# Designing a nanobody against rice thioredoxin H5

How can a binder cover an exposed tryptophan and its greasy neighbours while accommodating the acidic and basic side chains around them? That is the problem posed by this site on thioredoxin H5 from Oryza.

Target sequence: MGCCGSSTVDAEEHLDYSGGNVTLVTDQKNWDNTMEEVAEHGKTVVLKFSAIWCTPCRNAAPLFAELSLKYPDIVFVSVDVDEMPELVTQYDVRATPTFIFMKNNEEIDKLVGGNHEDLQEKFEQLNRPKLYDDV

Starting nanobody: QWQLVESGGGLVQAGGSLRLSCTASGFTVSDVPIGWYRQTAGNEREWVAFILDDGELLYADSVKGRFTISRDNAKNTVYLQMNSLKPEDTAVYYCAARSNEEFPASWGQGTPVTVSS

Modelled complex:
């Protein structure tokens, strides 16, 4: 079932998030701009730490892209661990993929691994209706 | 211990071909992403091609259509067939096995390739 390449729009260096709203972070300037915008609007951001050679990262990419459309109020960011090693250190990432959920510049949740059901469940937990702890 | 031994480098004229070999010991080549990097003088190593643990093949744009990565599981060996070589392909080629955890790479010693015009 091998293919002569898993080429995408920027295939030689990045995972394919076609069809989604996923920001690729490849340098410090990109990162700074993204996080400034997140902070200015008080948005939740999910950071997917990935590598091009990481099979579970590649397998999770379509779902990540799909989720980015389903949850448009969340900023979806893909970080390559080989291109952005300082972020790997900063967030203490030790495995790929790792998903870090952030709000107000603080980690609010973390998922290690590419299990699709676990990832979907994290997003469902984030958007749980705030129905009635309000009573 | 994970070990990788490259061979097959050498001097070749532009337009020629070489096949690099990378034989692994201490692990099974089909269990991990394994591939090739190259390094030219004064530059960082760049990835060239990978065969992933699920069998998918990845190529850098600069070599796509000219290089082919393959795997022989019986010999625990990964190959890089390099065709239509250009002087720009001159580099030390390294075999590397990657891991999703702690992000280690196990590297071979490197095999020099020189493409003369």
């Amino acid at each position: 079932m091998g293919c002569c390449g898993s080429s995408t729009v920027d295939a030689e260096e990045h995972l394919d998030y076609s069809g989604g709203n996923v920001t690729l972070v490849t340098d410090q300037k990109n990162w700074d701009n993204t996080m400034e915008e997140v902070a200015e609007h008080g948005k939740t951001v999910v950071l997917k730490f990935s590598a091009i050679w990481c099979t579970p990262c590649r397998n999770a990419a379509p779902l990540f892209a799909e989720l980015s459309l389903k949850y448009p109020d969340i900023v979806f960011v893909s970080v390559d661990v080989d291109e952005m090693p300082e972020l790997v250190t900063q967030y203490d990432v030790r495995a790929t993929p790792t998903f870090i959920f952030m709000k107000n510049n603080e980690e609010i949740d973390k998922l290690v691994g590419g299990n699709h059901e676990d990832l979907q469940e994290k997003f469902e937990q984030l958007n749980r209706p705030k129905l009635y702890d309000d009573v | 211990q994970w070990q990788l031994v490259e061979s097959g480098g050498g001097l070749v004229q532009a337009g020629g071909s070489l096949r690099l070999s990378c034989t692994a010991s201490g692990f099974t080549v089909s269990d991990v992403p394994i591939g090739w990097y190259r390094q030219t003088a004064g530059n960082e190593r760049e990835w060239v091609a990978f065969i992933l643990d699920d069998g998918e093949l990845l190529y850098a744009d600069s070599v796509k259509g000219r290089f082919t990565i393959s795997r022989d599981n019986a010999k625990n060996t990964v190959y890089l067939q390099m065709n239509s070589l250009k002087p720009e392909d001159t580099a030390v080629y390294y075999c590397a096995a990657r891991s999703n955890e702690e992000f280690p790479a196990s590297w071979g010693q490197g095999t020099p390739v020189t493409v003369s015009s």

All structures and outcomes here are predictions from a structural model, plausible but untested by experiment. Residues are numbered sequentially along each chain, not by an antibody scheme.

## F to L at position 50, L to I at position 52

Does predicted binding rise after these substitutions? No, it falls sharply. In the starting design, F50 and L52 of CDR2 both rest against target W53. The variant cannot be placed reliably on the target, so poorer packing around that tryptophan is only an inference.

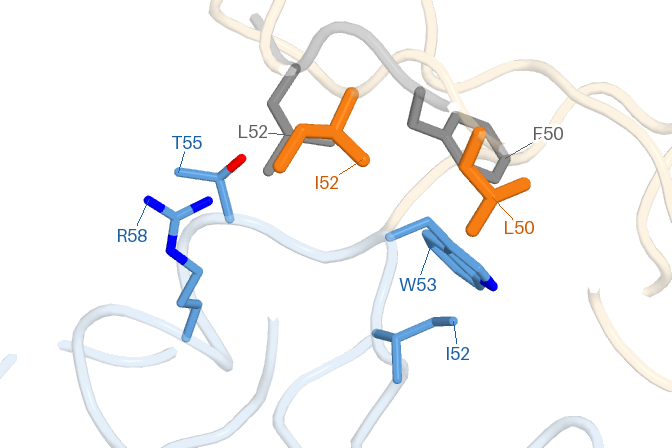
Binder positions 50 (F to L) and 52 (L to I) near target W53, with old side chains gray, new ones orange and target residues blue. Each close-up shows one of several predicted models, with close polar atoms joined by dashes; the discussion ignores those that don't recur across predictions.

## L to Y at position 52, L to M at position 57

After these changes, how well does the nanobody bind? Probably about as well as before, so the start is retained. Binder Y52 still meets target W53, adds I52, T55 and R58, and hydrogen-bonds to the target backbone. Binder E56 loses its salt bridge to target R58, perhaps offsetting those gains. Position 57 makes no lasting contact either way.

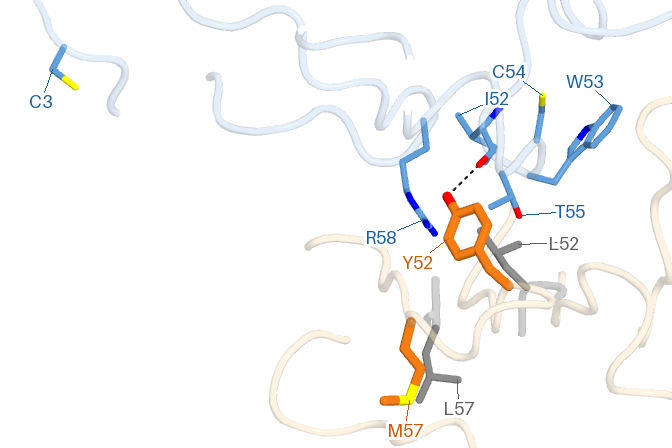
Binder positions 52 (L to Y) and 57 (L to M), with target I52, W53 and R58.

## L to I at position 52, L to N at position 58

Would this variant be a stronger or weaker candidate? Much weaker, the model predicts. The original leucines cover target W53 and I52, respectively, and no dependable binding geometry emerges without them. Both variants with isoleucine at binder position 52 fare badly, though neither isolates it.

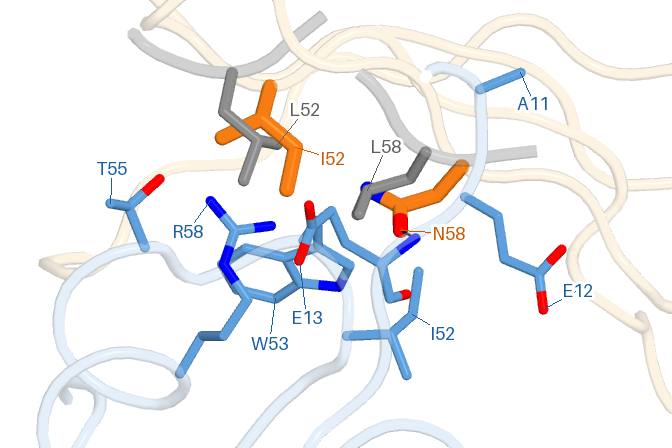
Binder positions 52 (L to I) and 58 (L to N), with target I52 and W53.

## R to Q at position 98, N to V at position 100

How should this variant rank against the best design so far? Level in predicted binding, and it is not kept. In CDR3, Q98 still lies against target W53 but lacks arginine's salt bridge to target D82. Binder V100 preserves a backbone hydrogen bond with target T96. Binder Y37 now reaches W53 and D82, which may compensate.

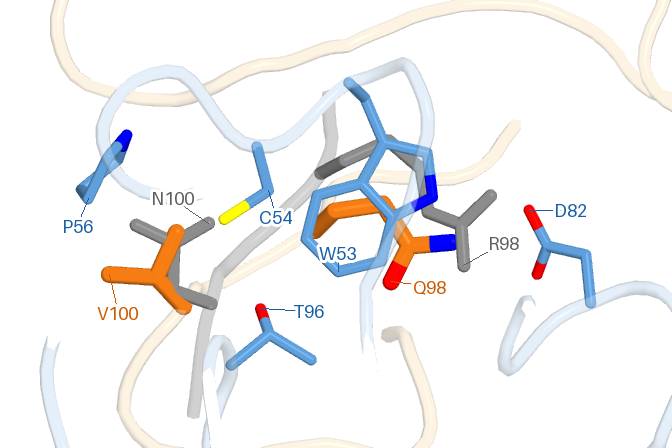
Binder positions 98 (R to Q) and 100 (N to V), with target W53, D82 and T96.

## S to N at position 99, F to L at position 103

Does this pair raise predicted binding? Yes, greatly, and both substitutions carry forward. Binder L103 keeps phenylalanine's contacts along target V93 to T96 and trades V88 for V81. Position 99 only grazes target W53 before and after.

Binder N100 gains contacts with target W53 and C54 and another hydrogen bond to the T96 backbone, while binder D61 no longer sits near the like charge of target E12. The smaller leucine may let CDR3 settle closer, but the two substitutions cannot be credited separately.

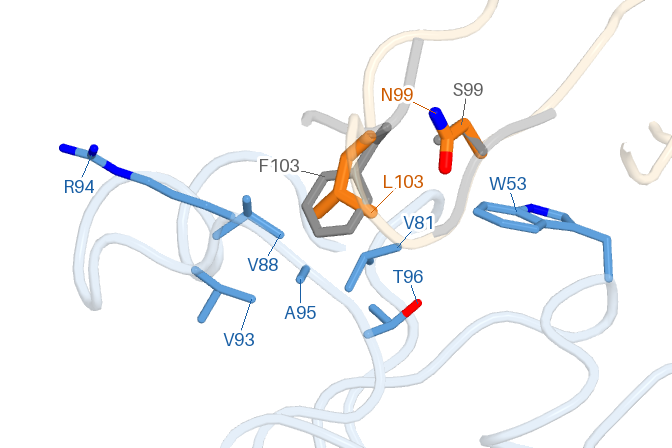
Binder positions 99 (S to N) and 103 (F to L), with target W53, V81 and V93 to T96.

## V to Y at position 32, E to W at position 56

How well does the nanobody bind with these substitutions added? Probably better, making this the best design so far. Binder W56 replaces a salt bridge to target R58 with packing, and aromatic rings generally suit arginine's flat, charged end. Position 32 has no persistent target contact in either form, though an indirect contribution remains possible.

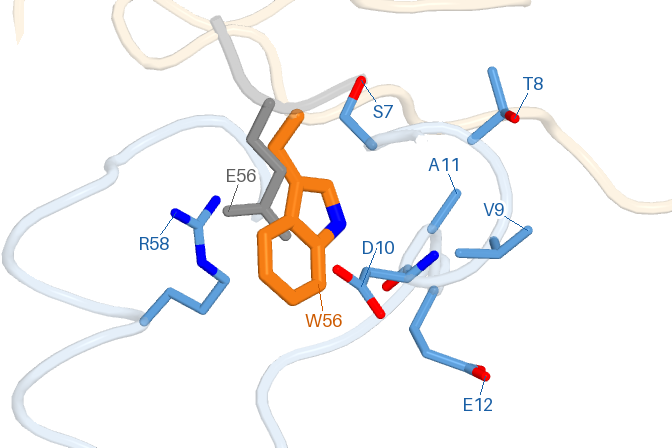
E to W at binder position 56, with target R58 and S7 to E12.

## R to G at position 98, N to E at position 100

Is this a stronger or weaker candidate? Far weaker, by prediction. Binder G98 hardly reaches target W53 and cannot pair with D82. Binder E100 keeps the backbone link to target T96 but loses the second hydrogen bond and the W53 and C54 contacts. Both changes plausibly loosen CDR3's hold.

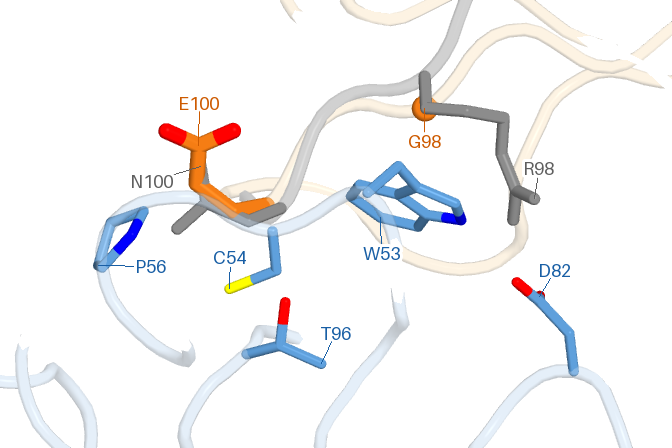
Binder positions 98 (R to G) and 100 (N to E), with target W53, D82 and T96.

## L to T at position 57, R to H at position 98

Where does this variant rank in predicted binding? Below the best design so far. Binder H98 contacts and hydrogen-bonds to target W53, but the salt bridge to D82 disappears with no new partner for that aspartate, a possible cost. Position 57 merely brushes the target's N-terminal segment in both forms.

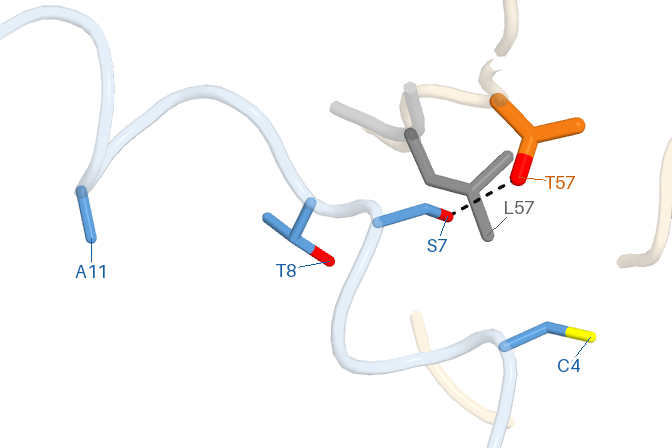
L to T at binder position 57, with target C4, S7, T8 and A11.

## W to D at position 56, N to Q at position 100

Does modelled binding rise here? No, it stays flat, and neither substitution is kept. Binder D56 loses contact with target R58. Binder Q100 retains target C54, P56 and the backbone link to T96, but gives up W53 and the extra hydrogen bond. The lost contacts appear dispensable in this combination.

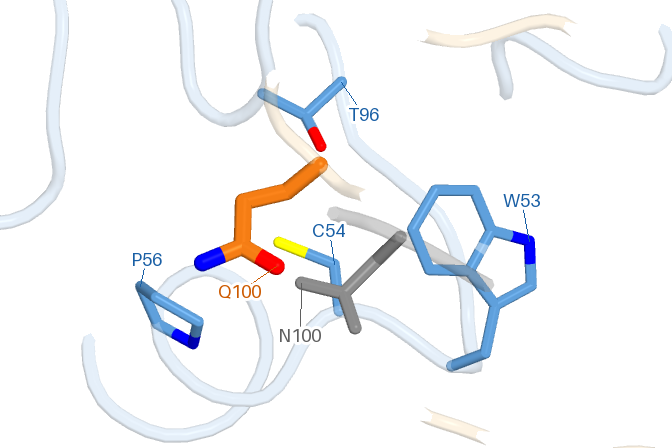
N to Q at binder position 100, with target C54, P56 and T96.

## P to V at position 33, W to V at position 56

How well does the nanobody bind with these two valines? Probably much less well. Binder V33 touches target W53 as proline does, while position 56 switches from target R58 to V9. Binder R98 loses its salt bridge, and binder L57 and E101 form new backbone bonds. This scattered change suggests a shifted fit, perhaps because proline's rigidity is gone.

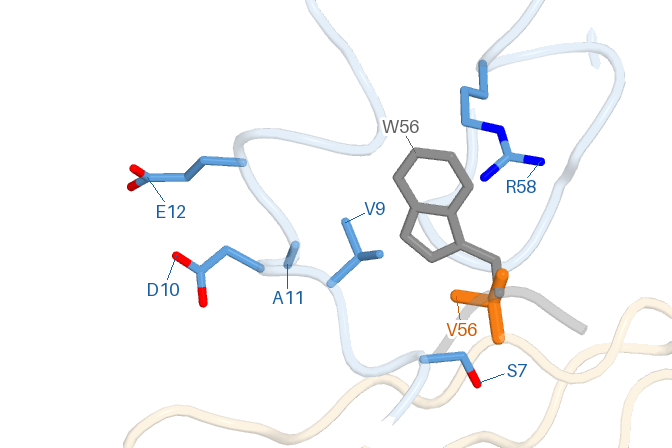
W to V at binder position 56, with target V9 and R58.

## L to R at position 52, N to D at position 100

Would these substitutions make a stronger or weaker binder? A far weaker one is expected. Binder R52 keeps leucine's contact with target W53 but brings positive charge near target R58, where repulsion is likely. Binder D100 keeps the backbone link to target T96 while losing the second hydrogen bond and the W53 contact.

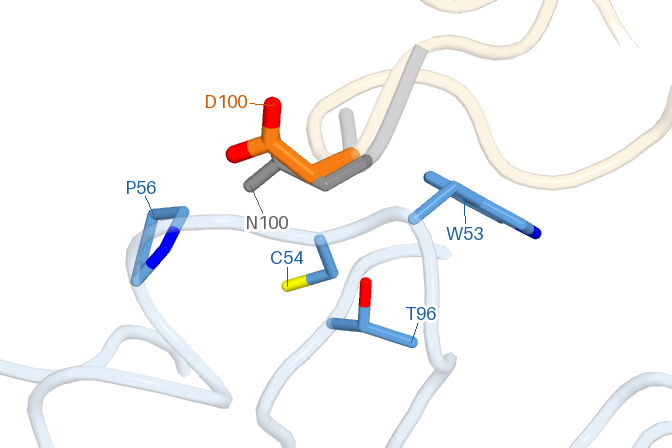
N to D at binder position 100, with target W53, C54, P56 and T96.

## W to D at position 56, R to K at position 98

How does this variant rank against the best design so far? Below it in computed binding. Binder K98 preserves both the packing against target W53 and the salt bridge to D82, yet binder L103 loses target V93 and T96. Binder D56 again leaves target R58, a loss tolerated earlier. Suspicion therefore falls on lysine, whose charge may not replace arginine's shape.

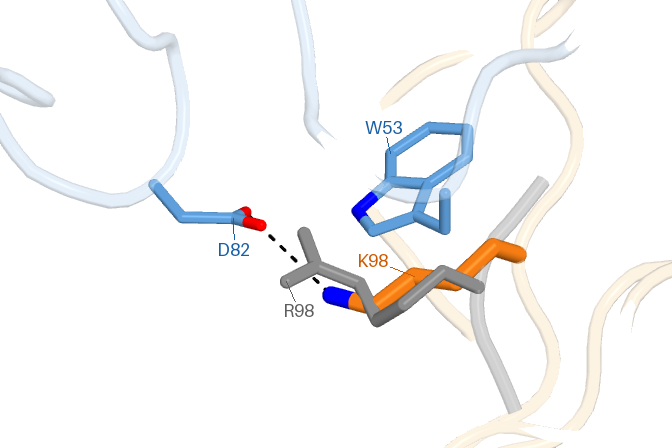
R to K at binder position 98, with target W53 and D82.

## W to L at position 56, L to S at position 57

Is binding predicted to rise? No, it holds level, and the variant is set aside. Binder L56 only skims target R58, and binder S57 loses leucine's faint contacts with the target's N-terminal segment. Close packing at this edge again seems optional.

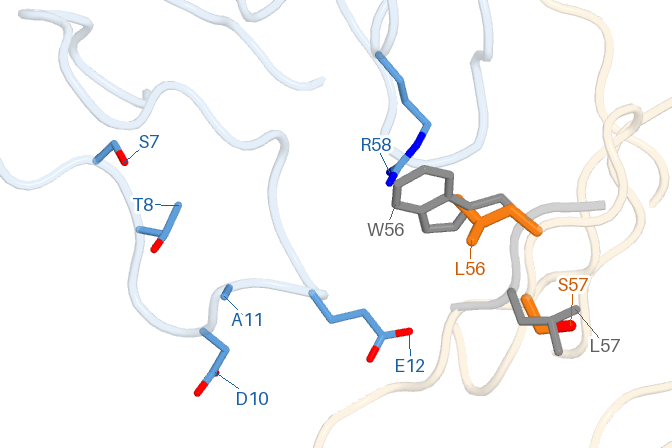
Binder positions 56 (W to L) and 57 (L to S), with target T8, A11 and R58.

## R to W at position 98, E to I at position 101

How well does this variant bind? Probably far less well than the best design so far. Binder W98 still meets target W53 but forfeits the salt bridge. Binder I101 settles against target P56, A95 and T96, where glutamate made only glancing contact, while binder N100 loses target W53 and C54. The added hydrophobic bulk may displace the loop.

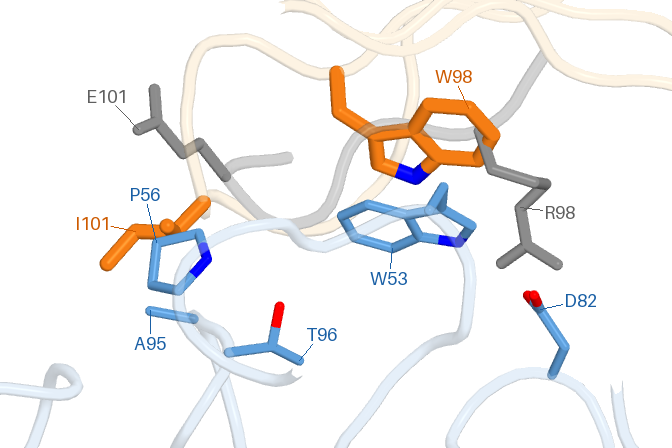
Binder positions 98 (R to W) and 101 (E to I), with target W53, P56 and D82.

## D to A at position 53, L to W at position 58

Is this candidate stronger or weaker? Weaker, the model suggests. Binder A53 cannot make aspartate's hydrogen bond to target T55. Binder W58 keeps target E12 and I52 and adds A11, H14, L15 and a hydrogen bond to the I52 backbone. The broader contact may fail to repay the lost bond, or may itself disturb the fit.

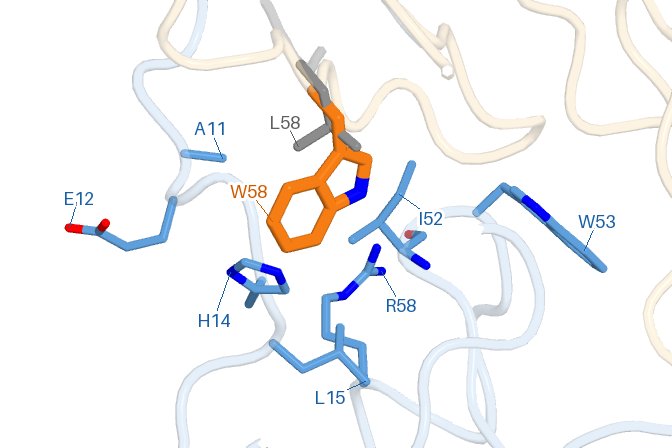
L to W at binder position 58, with target E12, H14, L15 and I52.

## R to K at position 98, N to R at position 99

Where should this variant rank for predicted binding? Far below the best design so far. Binder K98 touches target W53 but this time makes no salt bridge, and R99 loses asparagine's slight contact with W53. Binder N100 also leaves W53. Binder Y37 engages target W53 and D82 as in the tolerated Q98 variant, so contacts do not fully explain the drop.

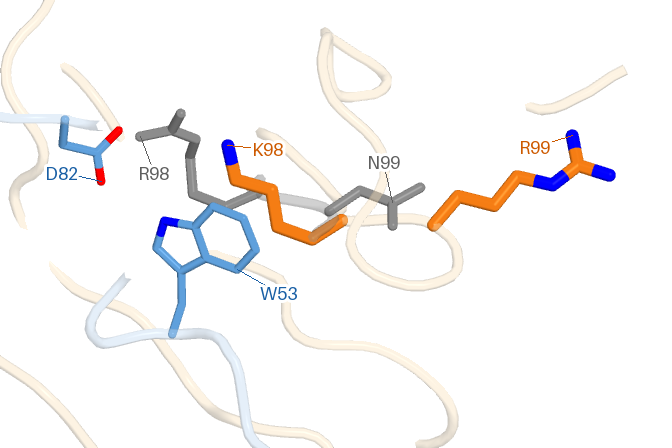
Binder positions 98 (R to K) and 99 (N to R), with target W53 and D82.

## What this target wants from a binder

The overall best design carries V to Y at position 32, E to W at position 56, S to N at position 99 and F to L at position 103. It is predicted to bind far better than the start, with a confidently modelled interface.

Final sequence: QWQLVESGGGLVQAGGSLRLSCTASGFTVSDYPIGWYRQTAGNEREWVAFILDDGWLLYADSVKGRFTISRDNAKNTVYLQMNSLKPEDTAVYYCAARNNEELPASWGQGTPVTVSS

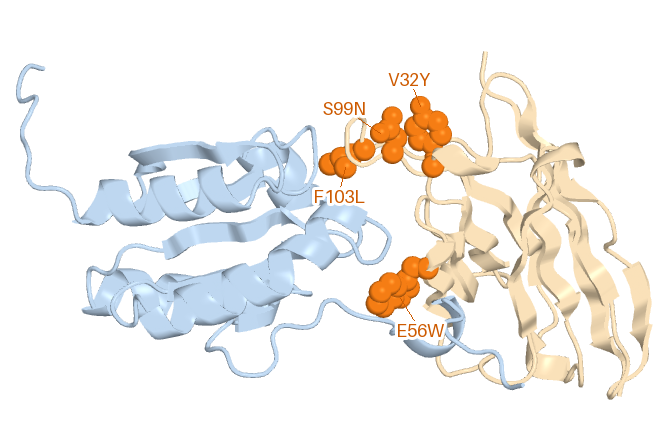
The whole final complex, with the target pale blue, the binder pale orange and substituted side chains as orange spheres.

The predictions favor a nonpolar cover for target I52 and W53, built from binder P33, W47, F50, L52 and L58, with binder D53 hydrogen-bonding to target T55 beside it. In CDR3, they favor arginine at 98, spanning target W53 and D82, although glutamine is tolerated alongside V100. Position 100 bonds to target T96 through its backbone, and the variants that hold up carry an uncharged side chain there. Leucine at 103, tested together with N99, suits the patch around target V81 and V93.

Binder positions 56 and 57 appear more forgiving. Since all substitutions come in pairs, the cautions are tentative, but the predictions argue against isoleucine or positive charge at 52, acids at 100, most replacements of R98, and disturbing P33, F50, D53 or L58.